Researcher: The target is an HMA domain-containing protein from Spirochaetota: MITTRIITVKGMHCAGCVRRTEAAATKLPGVSKASADLAGECLSVEFDDASLQAADIVTAVDKLGFQATLN

The starting antibody Fv is: VH: QVQLVQSGAEVKETGESLNISCKVSGNPSDVLELSWVRQMPGNGLEWMGRINLKSGNTNYRPSFQGHVTISADKSTSTAYLQWRSLKASDTAMYYCARQLDDEEFDYDYTDALDIWGQGTMVTVSS VL: EIVMTQSPLTLPVTPGAPASISCRSSQSVVGMRGNSYLDWYLQKPGQSPQLLIYLASKRFSGVPDRFSGSGSGTDFTLKISRVEAEDVGVYYCMQHFDDPDFGQGTRLEIK

Predicted structure:
Amino acid sequence: MITTRIITVKGMHCAGCVRRTEAAATKLPGVSKASADLAGECLSVEFDDASLQAADIVTAVDKLGFQATLN
Amino acid sequence: QVQLVQSGAEVKETGESLNISCKVSGNPSDVLELSWVRQMPGNGLEWMGRINLKSGNTNYRPSFQGHVTISADKSTSTAYLQWRSLKASDTAMYYCARQLDDEEFDYDYTDALDIWGQGTMVTVSS
Amino acid sequence: EIVMTQSPLTLPVTPGAPASISCRSSQSVVGMRGNSYLDWYLQKPGQSPQLLIYLASKRFSGVPDRFSGSGSGTDFTLKISRVEAEDVGVYYCMQHFDDPDFGQGTRLEIK
Repeated sequence: MITTRIITVKGMHCAGCVRRTEAAATKLPGVSKASADLAGECLSVEFDDASLQAADIVTAVDKLGFQATLN
Repeated sequence: QVQLVQSGAEVKETGESLNISCKVSGNPSDVLELSWVRQMPGNGLEWMGRINLKSGNTNYRPSFQGHVTISADKSTSTAYLQWRSLKASDTAMYYCARQLDDEEFDYDYTDALDIWGQGTMVTVSS
Repeated sequence: EIVMTQSPLTLPVTPGAPASISCRSSQSVVGMRGNSYLDWYLQKPGQSPQLLIYLASKRFSGVPDRFSGSGSGTDFTLKISRVEAEDVGVYYCMQHFDDPDFGQGTRLEIK
């Protein structure tokens, strides 16, 4: 099922950070859309929850060196 | 064997519209993002913008914002670069290029451009 | 916008000799994990650009080991241990820490 989750992401400071966060999430199998908000310190991800868990997205973003948490 | 196949050379006049294309062939599912790069005659490379083929997100160099439109058709795995009104200074070679898809490189995402199209020469006469 | 400055702009080299190309960025291109978002490209005469080095020092698949990249922060170097005739062309650095910016290019010539 396609679902949307909003993930808190601390440590993004520039457009490049936003770009890499969106790309890392979008690369994951089952993700169709990812949109990061620099000022809101969050990432909105649309994904198939049968193929991907929200924790996997958190892990991918954490690996970039940011601090991602589920809401 | 991912390949980027661009549309053919164009000869246009100022004020005309233009749409050039970049089709992903081979294994299109391996292409996440495409960039457009301009090379004016006798000059260097200039990144114009990019589109993510999964999300539809675009990102433009400010000097091109509003002058060109980058779009894609997911069903055909084709990206487009479009002008509503060409200027003589748009005379250039235009390349599309994909983001490096190195599966061994999981943790430090890179926007390196590893596969390039053959280029589309656009000539705009006043 | 990050200004990328290459030197020299033209590099005549005797076949078999080493070559070194410098690229300096106007600000740091180092990400949160310490990698430098800096690539090197070669455009041979009449051809599309091709990737040589990414993340400052990682050689792209199929690129001969005579090519090496080094540097961090704002100072980067591409080295060719022994220049061959096929290495003729224009070399570009590109940063992608933010929106990508290319250097102005270094034309490598055989003299």

Where does it sit?

Modeller: Across the target helix carrying Arg19, Arg20, Ala23 and Lys27, reaching Cys14 and the stretch from Lys63 to Phe66. All structures and binding outcomes here are predictions from modelled complexes, not measurements. Numbering runs sequentially along each chain, and residues without a heavy-chain or light-chain label are the target's.

Researcher: The first candidate changes heavy-chain Asn52 to Leu and heavy-chain Asp111 to Tyr. The asparagine grazes Thr26; the aspartate forms a salt bridge with Arg19. Does binding survive intact?

Modeller: Yes, and it is predicted to improve, so this becomes the incumbent, the design later substitutions build on. The leucine packs against Glu22, Ala23 and Thr26, while the tyrosine hydrogen-bonds to Arg19 and lies against both arginines. Either could help by covering more of the helix.

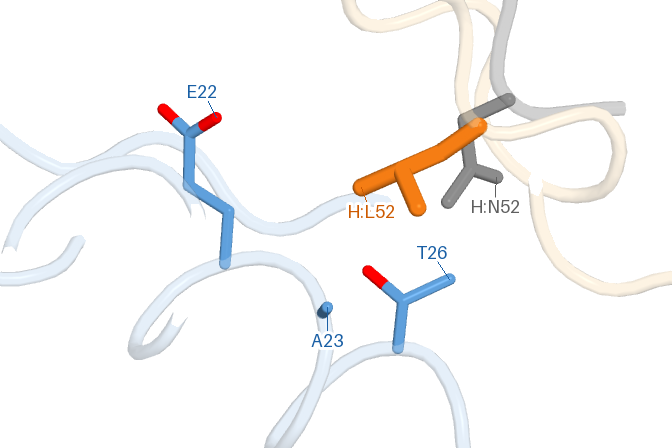
Heavy-chain Asn52 to Leu beside Glu22, Ala23 and Thr26, with old side chains gray, new ones orange and target residues blue. Here and below, any dashes link polar atoms that lie close in one sampled model; the description keeps to bonds found in a majority of the models.

Researcher: Next come heavy-chain Leu52 to Asp, at that same patch, and heavy-chain Asp101 to Ser, where the aspartate pairs with Lys27. Stronger or weaker?

Modeller: Much weaker, as modelled. The new aspartate hydrogen-bonds to Thr26, and the serine makes no lasting contact. Lost packing, a lost salt bridge and an acid near Glu22 may all contribute.

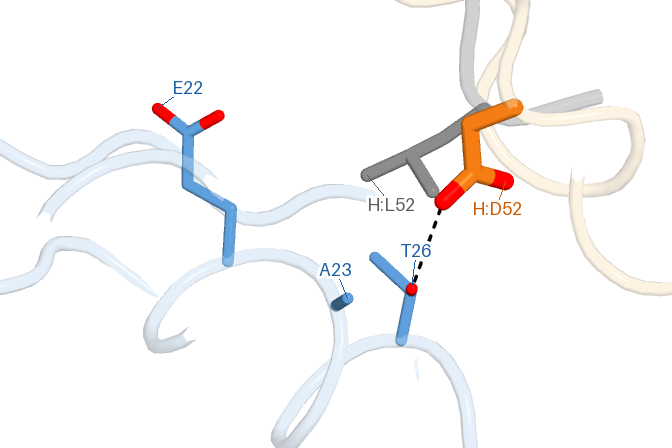
Heavy-chain Leu52 to Asp beside Glu22, Ala23 and Thr26.

Researcher: In CDR-H3, heavy-chain Tyr109 rests on Arg20 and Ala23, and heavy-chain Tyr111 on both arginines. Are Tyr109 to Phe and Tyr111 to Asp likely to reinforce the interaction?

Modeller: Yes, likely reinforced, and both carry forward. The phenylalanine also reaches Ala24, Lys27 and Leu64, and the restored aspartate bridges to Arg19 and Arg20. Shedding the hydroxyl may suit this largely nonpolar patch.

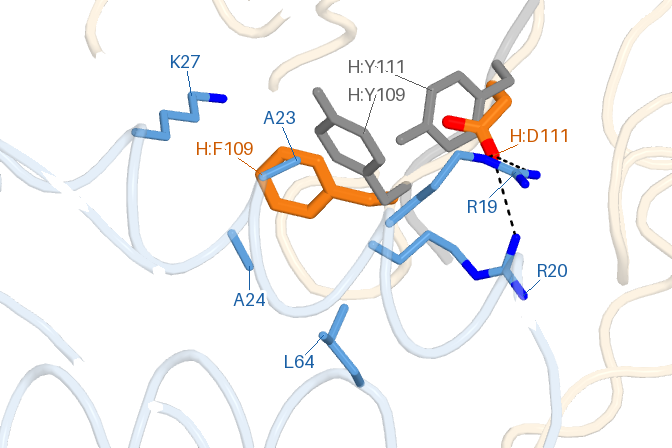
Heavy-chain Tyr109 to Phe and Tyr111 to Asp with Arg19, Arg20, Ala23, Ala24, Lys27 and Leu64.

Researcher: Take heavy-chain Leu52 to Asn, light-chain Met32 to Ser and light-chain Phe97 to Tyr. The leucine covers Glu22 and Ala23, the methionine Gly65 and Phe66, and the phenylalanine Cys14. Do they weaken binding?

Modeller: Yes, sharply in the prediction. The tyrosine keeps the old contacts, but the asparagine only brushes Thr26 and the serine bonds to Leu64's backbone instead of packing. Giving up two hydrophobic contacts probably explains it.

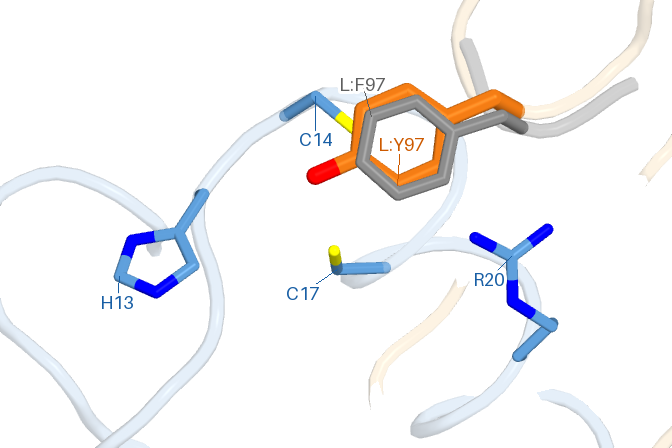
Light-chain Phe97 to Tyr near His13, Cys14, Cys17 and Arg20.

Researcher: Heavy-chain Asn57 bonds to Ala34's backbone, heavy-chain Asp101 pairs with Lys27, and heavy-chain Tyr107 leans on Lys63. Does binding survive Asn57 to Leu, Asp101 to Pro and Tyr107 to Ser?

Modeller: No, it is predicted to weaken greatly. No reliable docked arrangement emerges, so blame cannot be assigned.

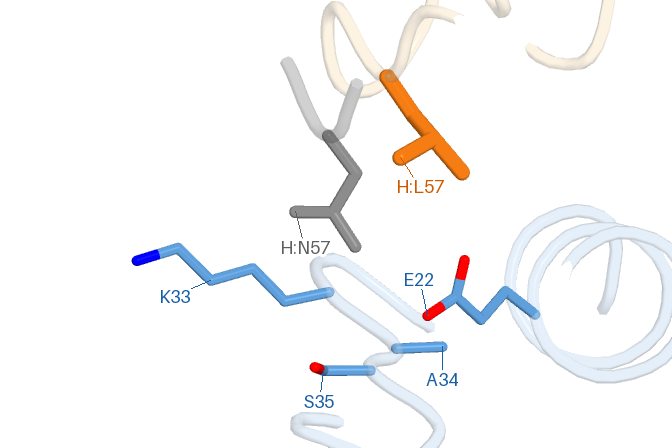
Heavy-chain Asn57 to Leu near Glu22, Lys33, Ala34 and Ser35.

Researcher: Now heavy-chain Asp108 to Tyr, with light-chain His96 to Asn and Phe97 to Tyr. The aspartate skims Leu64, the histidine's backbone bonds to both arginines, and the phenylalanine covers Cys14. Stronger or weaker?

Modeller: Predicted much stronger, making a new incumbent. Light-chain Asn96 adds a hydrogen bond to Arg20, as do the backbones of heavy-chain Tyr108 and Phe109, while light-chain Tyr97 stays on Cys14. A fuller network around Arg20 may be responsible, though no substitution earns the credit alone.

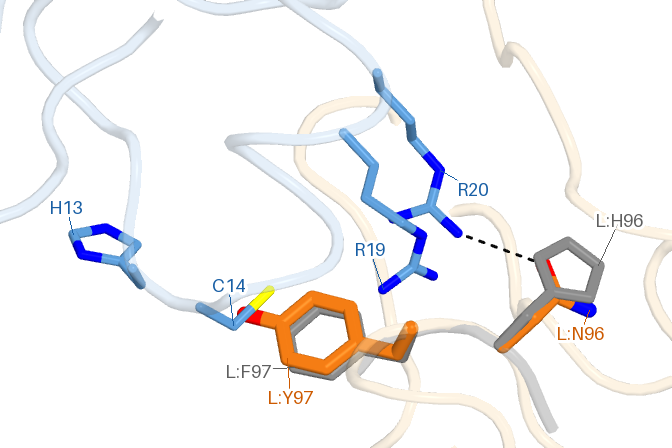
Light-chain Phe97 to Tyr and His96 to Asn with His13, Cys14, Arg19 and Arg20.

Researcher: Heavy-chain Leu52 covers Glu22, Ala23 and Thr26, and light-chain Asn96 bonds to both arginines. Would Leu52 to Gln and Asn96 to Trp reinforce the interaction?

Modeller: No, likely badly undermined. The glutamine touches only Thr26, and the tryptophan keeps just the backbone bonds. Both losses plausibly count.

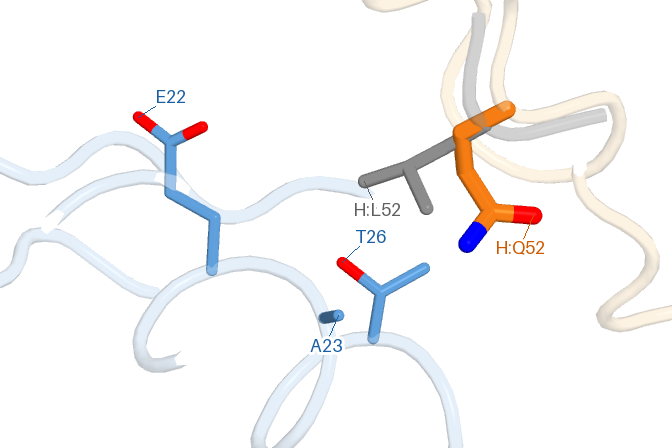
Heavy-chain Leu52 to Gln beside Glu22, Ala23 and Thr26.

Researcher: Heavy-chain Arg50 pairs with Glu22, light-chain Arg33 holds Lys63, and light-chain Asp98 bonds to Ala15 and Arg19. Do Arg50 to His, Arg33 to Tyr and Asp98 to Tyr weaken binding?

Modeller: Yes, the expected loss is large. The complex has no trustworthy pose, leaving the cause unresolved.

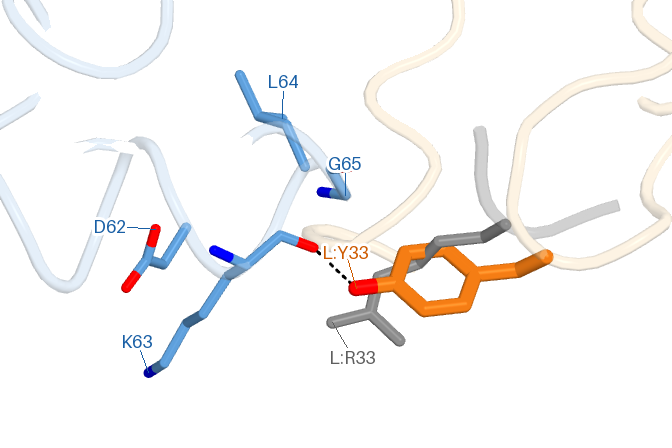
Light-chain Arg33 to Tyr near Asp62, Lys63, Leu64 and Gly65.

Researcher: Light-chain Met32 lies on Gly65 and Phe66, and light-chain Pro100 grazes Arg19. Does binding survive Met32 to Lys and Pro100 to Glu?

Modeller: No, modelled binding falls steeply. The lysine keeps that packing and adds a bond to Gly11's backbone, while the glutamate finds no partner. Heavy-chain contacts with Glu22 disappear, perhaps because losing the proline reshapes CDR-L3 and shifts the fit.

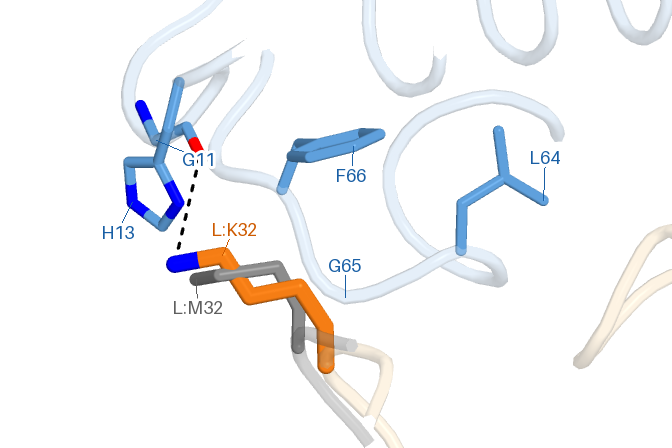
Light-chain Met32 to Lys with Gly11, His13, Leu64, Gly65 and Phe66.

Researcher: Heavy-chain Glu33 hardly reaches Ala23, while heavy-chain Phe109 fills the patch around Ala24. With Glu33 to Ile and Phe109 to Trp, stronger or weaker?

Modeller: Weaker, by prediction. Both keep the same partners, so the contacts do not explain the drop.

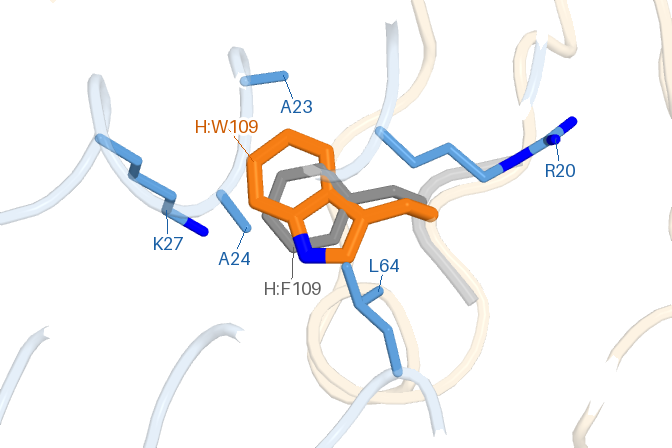
Heavy-chain Phe109 to Trp with Arg20, Ala23, Ala24, Lys27 and Leu64.

Researcher: Heavy-chain Leu32 touches Ala23 and Lys27, and light-chain Tyr97 covers Cys14. Would Leu32 to Phe and Tyr97 to Phe reinforce the interaction?

Modeller: No, likely left as is, and the incumbent stays. The heavy-chain ring adds Thr26, and the light-chain ring keeps its contacts, suggesting the hydroxyl is dispensable.

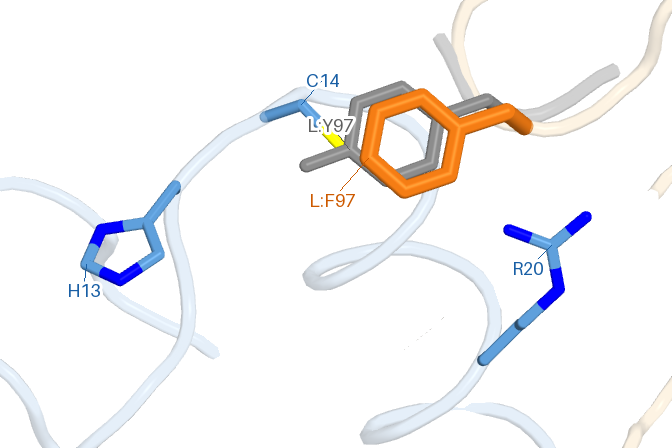
Light-chain Tyr97 to Phe near His13, Cys14 and Arg20.

Researcher: Consider heavy-chain Asp106 to Glu, with light-chain Tyr97 to Trp and Pro100 to Gln. The old residues meet Lys27, Cys14 and, faintly, Arg19, respectively. Do these weaken binding?

Modeller: Yes, heavily in the model. The glutamate pairs with Lys63 instead, the tryptophan spreads onto Cys17 and Arg20, and the glutamine has no stable contact. The bulkier ring or missing proline may disturb the loop.

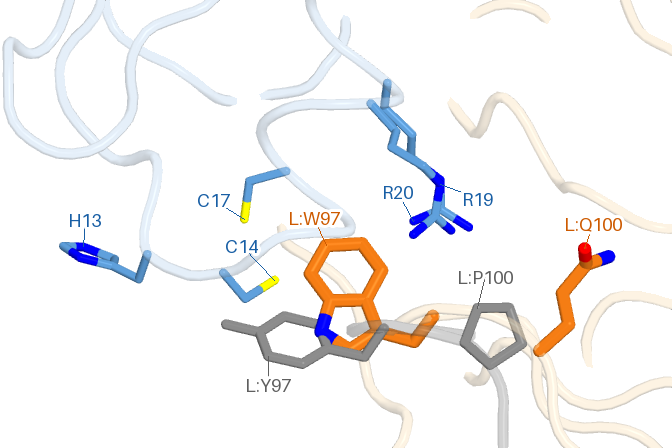
Light-chain Tyr97 to Trp and Pro100 to Gln with His13, Cys14, Cys17, Arg19 and Arg20.

Researcher: Heavy-chain Gln99 has no steady partner, heavy-chain Tyr108's backbone bonds to Arg20, and light-chain Arg33 holds Lys63. Does binding survive Gln99 to His, Tyr108 to Glu and Arg33 to Asn?

Modeller: Yes, predicted intact, though the incumbent remains. The asparagine moves to Leu64, and neither heavy-chain replacement engages the target. Three hydrogen bonds to Arg20 vanish, so that network cannot fully explain the earlier gain.

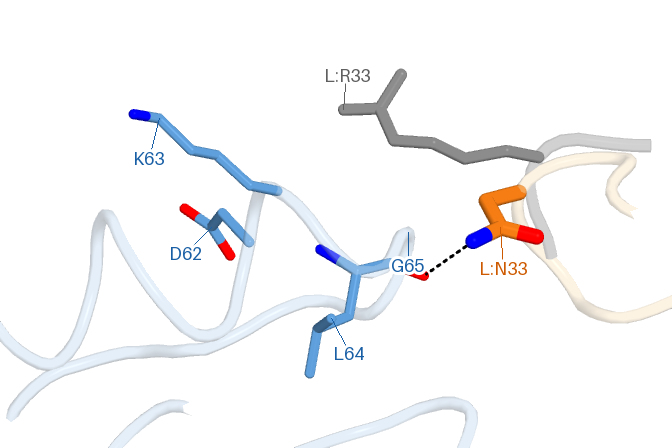
Light-chain Arg33 to Asn near Asp62, Lys63, Leu64 and Gly65.

Researcher: Heavy-chain Asp106 pairs with Lys27, and heavy-chain Tyr108 bonds to Arg20. With Asp106 to Ile and Tyr108 to Gln, stronger or weaker?

Modeller: Computed to be weaker. The isoleucine loses touch and the glutamine barely reaches Arg20. The previous candidate tolerates similar losses, so contacts leave the difference unexplained.

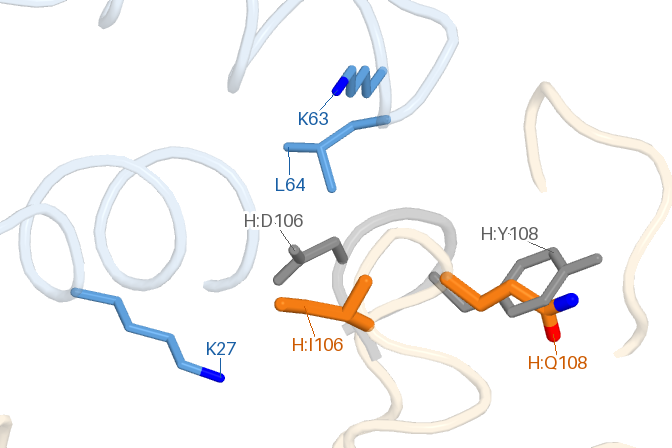
Heavy-chain Asp106 to Ile and Tyr108 to Gln near Lys27, Lys63 and Leu64.

Researcher: Heavy-chain Tyr107 rests on Lys63, and light-chain Asn96 bonds to both arginines. Would Tyr107 to Asn and Asn96 to Trp reinforce the interaction?

Modeller: No, likely severely undermined. The new asparagine leaves Lys63, and the tryptophan packs on Arg20 but loses Arg19. Both candidates with this tryptophan fare poorly, hinting at crowding.

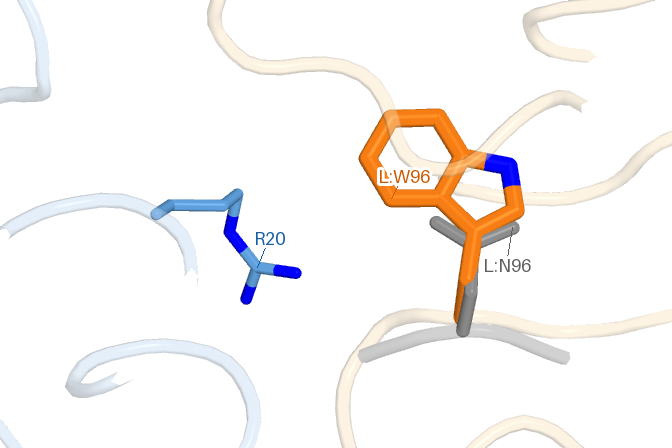
Light-chain Asn96 to Trp beside Arg20.

Researcher: Light-chain Tyr97 covers Cys14, light-chain Asp98 bonds to Ala15 and Arg19, and light-chain Asp99 pairs with Arg19. Do Tyr97 to Leu, Asp98 to Ser and Asp99 to Ile weaken binding?

Modeller: Yes, drastically by prediction, with no dependable pose. Removing two acids near the arginines is a plausible cause.

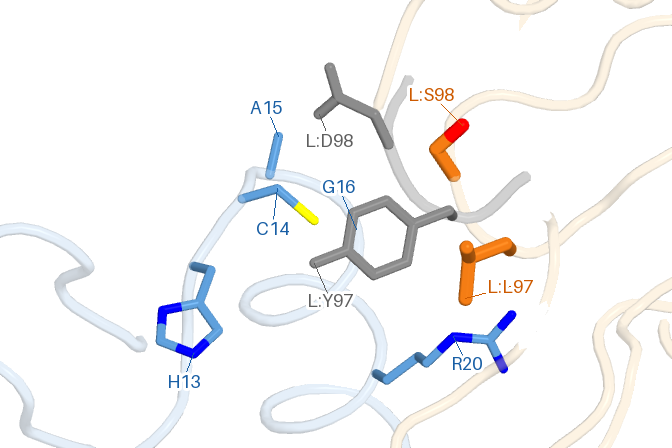
Light-chain Tyr97 to Leu and Asp98 to Ser near His13, Cys14, Ala15, Gly16 and Arg20.

Researcher: Which design is best overall?

Modeller: The one with heavy-chain Leu52, Tyr108 and Phe109 and light-chain Asn96 and Tyr97. It is predicted to bind far better than the start, with a confidently modelled interface.

Its sequence is: VH: QVQLVQSGAEVKETGESLNISCKVSGNPSDVLELSWVRQMPGNGLEWMGRILLKSGNTNYRPSFQGHVTISADKSTSTAYLQWRSLKASDTAMYYCARQLDDEEFDYYFTDALDIWGQGTMVTVSS VL: EIVMTQSPLTLPVTPGAPASISCRSSQSVVGMRGNSYLDWYLQKPGQSPQLLIYLASKRFSGVPDRFSGSGSGTDFTLKISRVEAEDVGVYYCMQNYDDPDFGQGTRLEIK

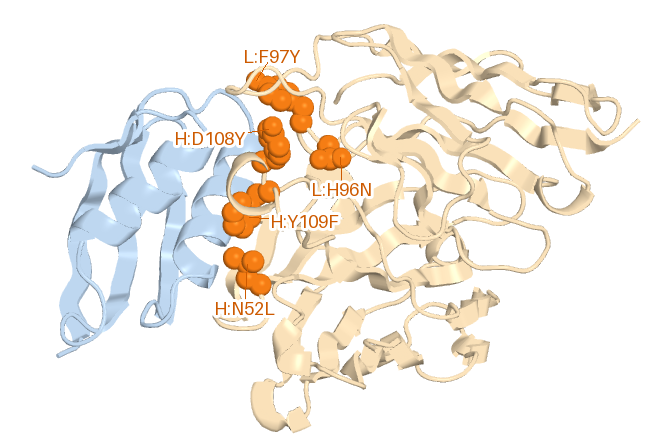
The whole final complex, target pale blue and binder pale orange, with side chains that differ from the start as orange spheres.

Researcher: What does this target want from a binder?

Modeller: The predictions favor acids and hydrogen-bonding groups around Arg19 and Arg20, from heavy-chain Asp111 and light-chain Asn96, Asp98 and Asp99. Heavy-chain Asp101 and Asp106 complement Lys27, and heavy-chain Arg50 complements Glu22. They also favor hydrophobic cover: heavy-chain Leu52 and Phe109 on the helix, heavy-chain Tyr107 on Lys63, light-chain Met32 on Phe66, and tyrosine or phenylalanine at light-chain 97 on Cys14.

They disfavor polar residues at heavy-chain 52, tryptophan at heavy-chain 109 or light-chain 96 and 97, and replacing light-chain Met32 or Pro100. Every substitution comes with others, so each of these preferences is an inference.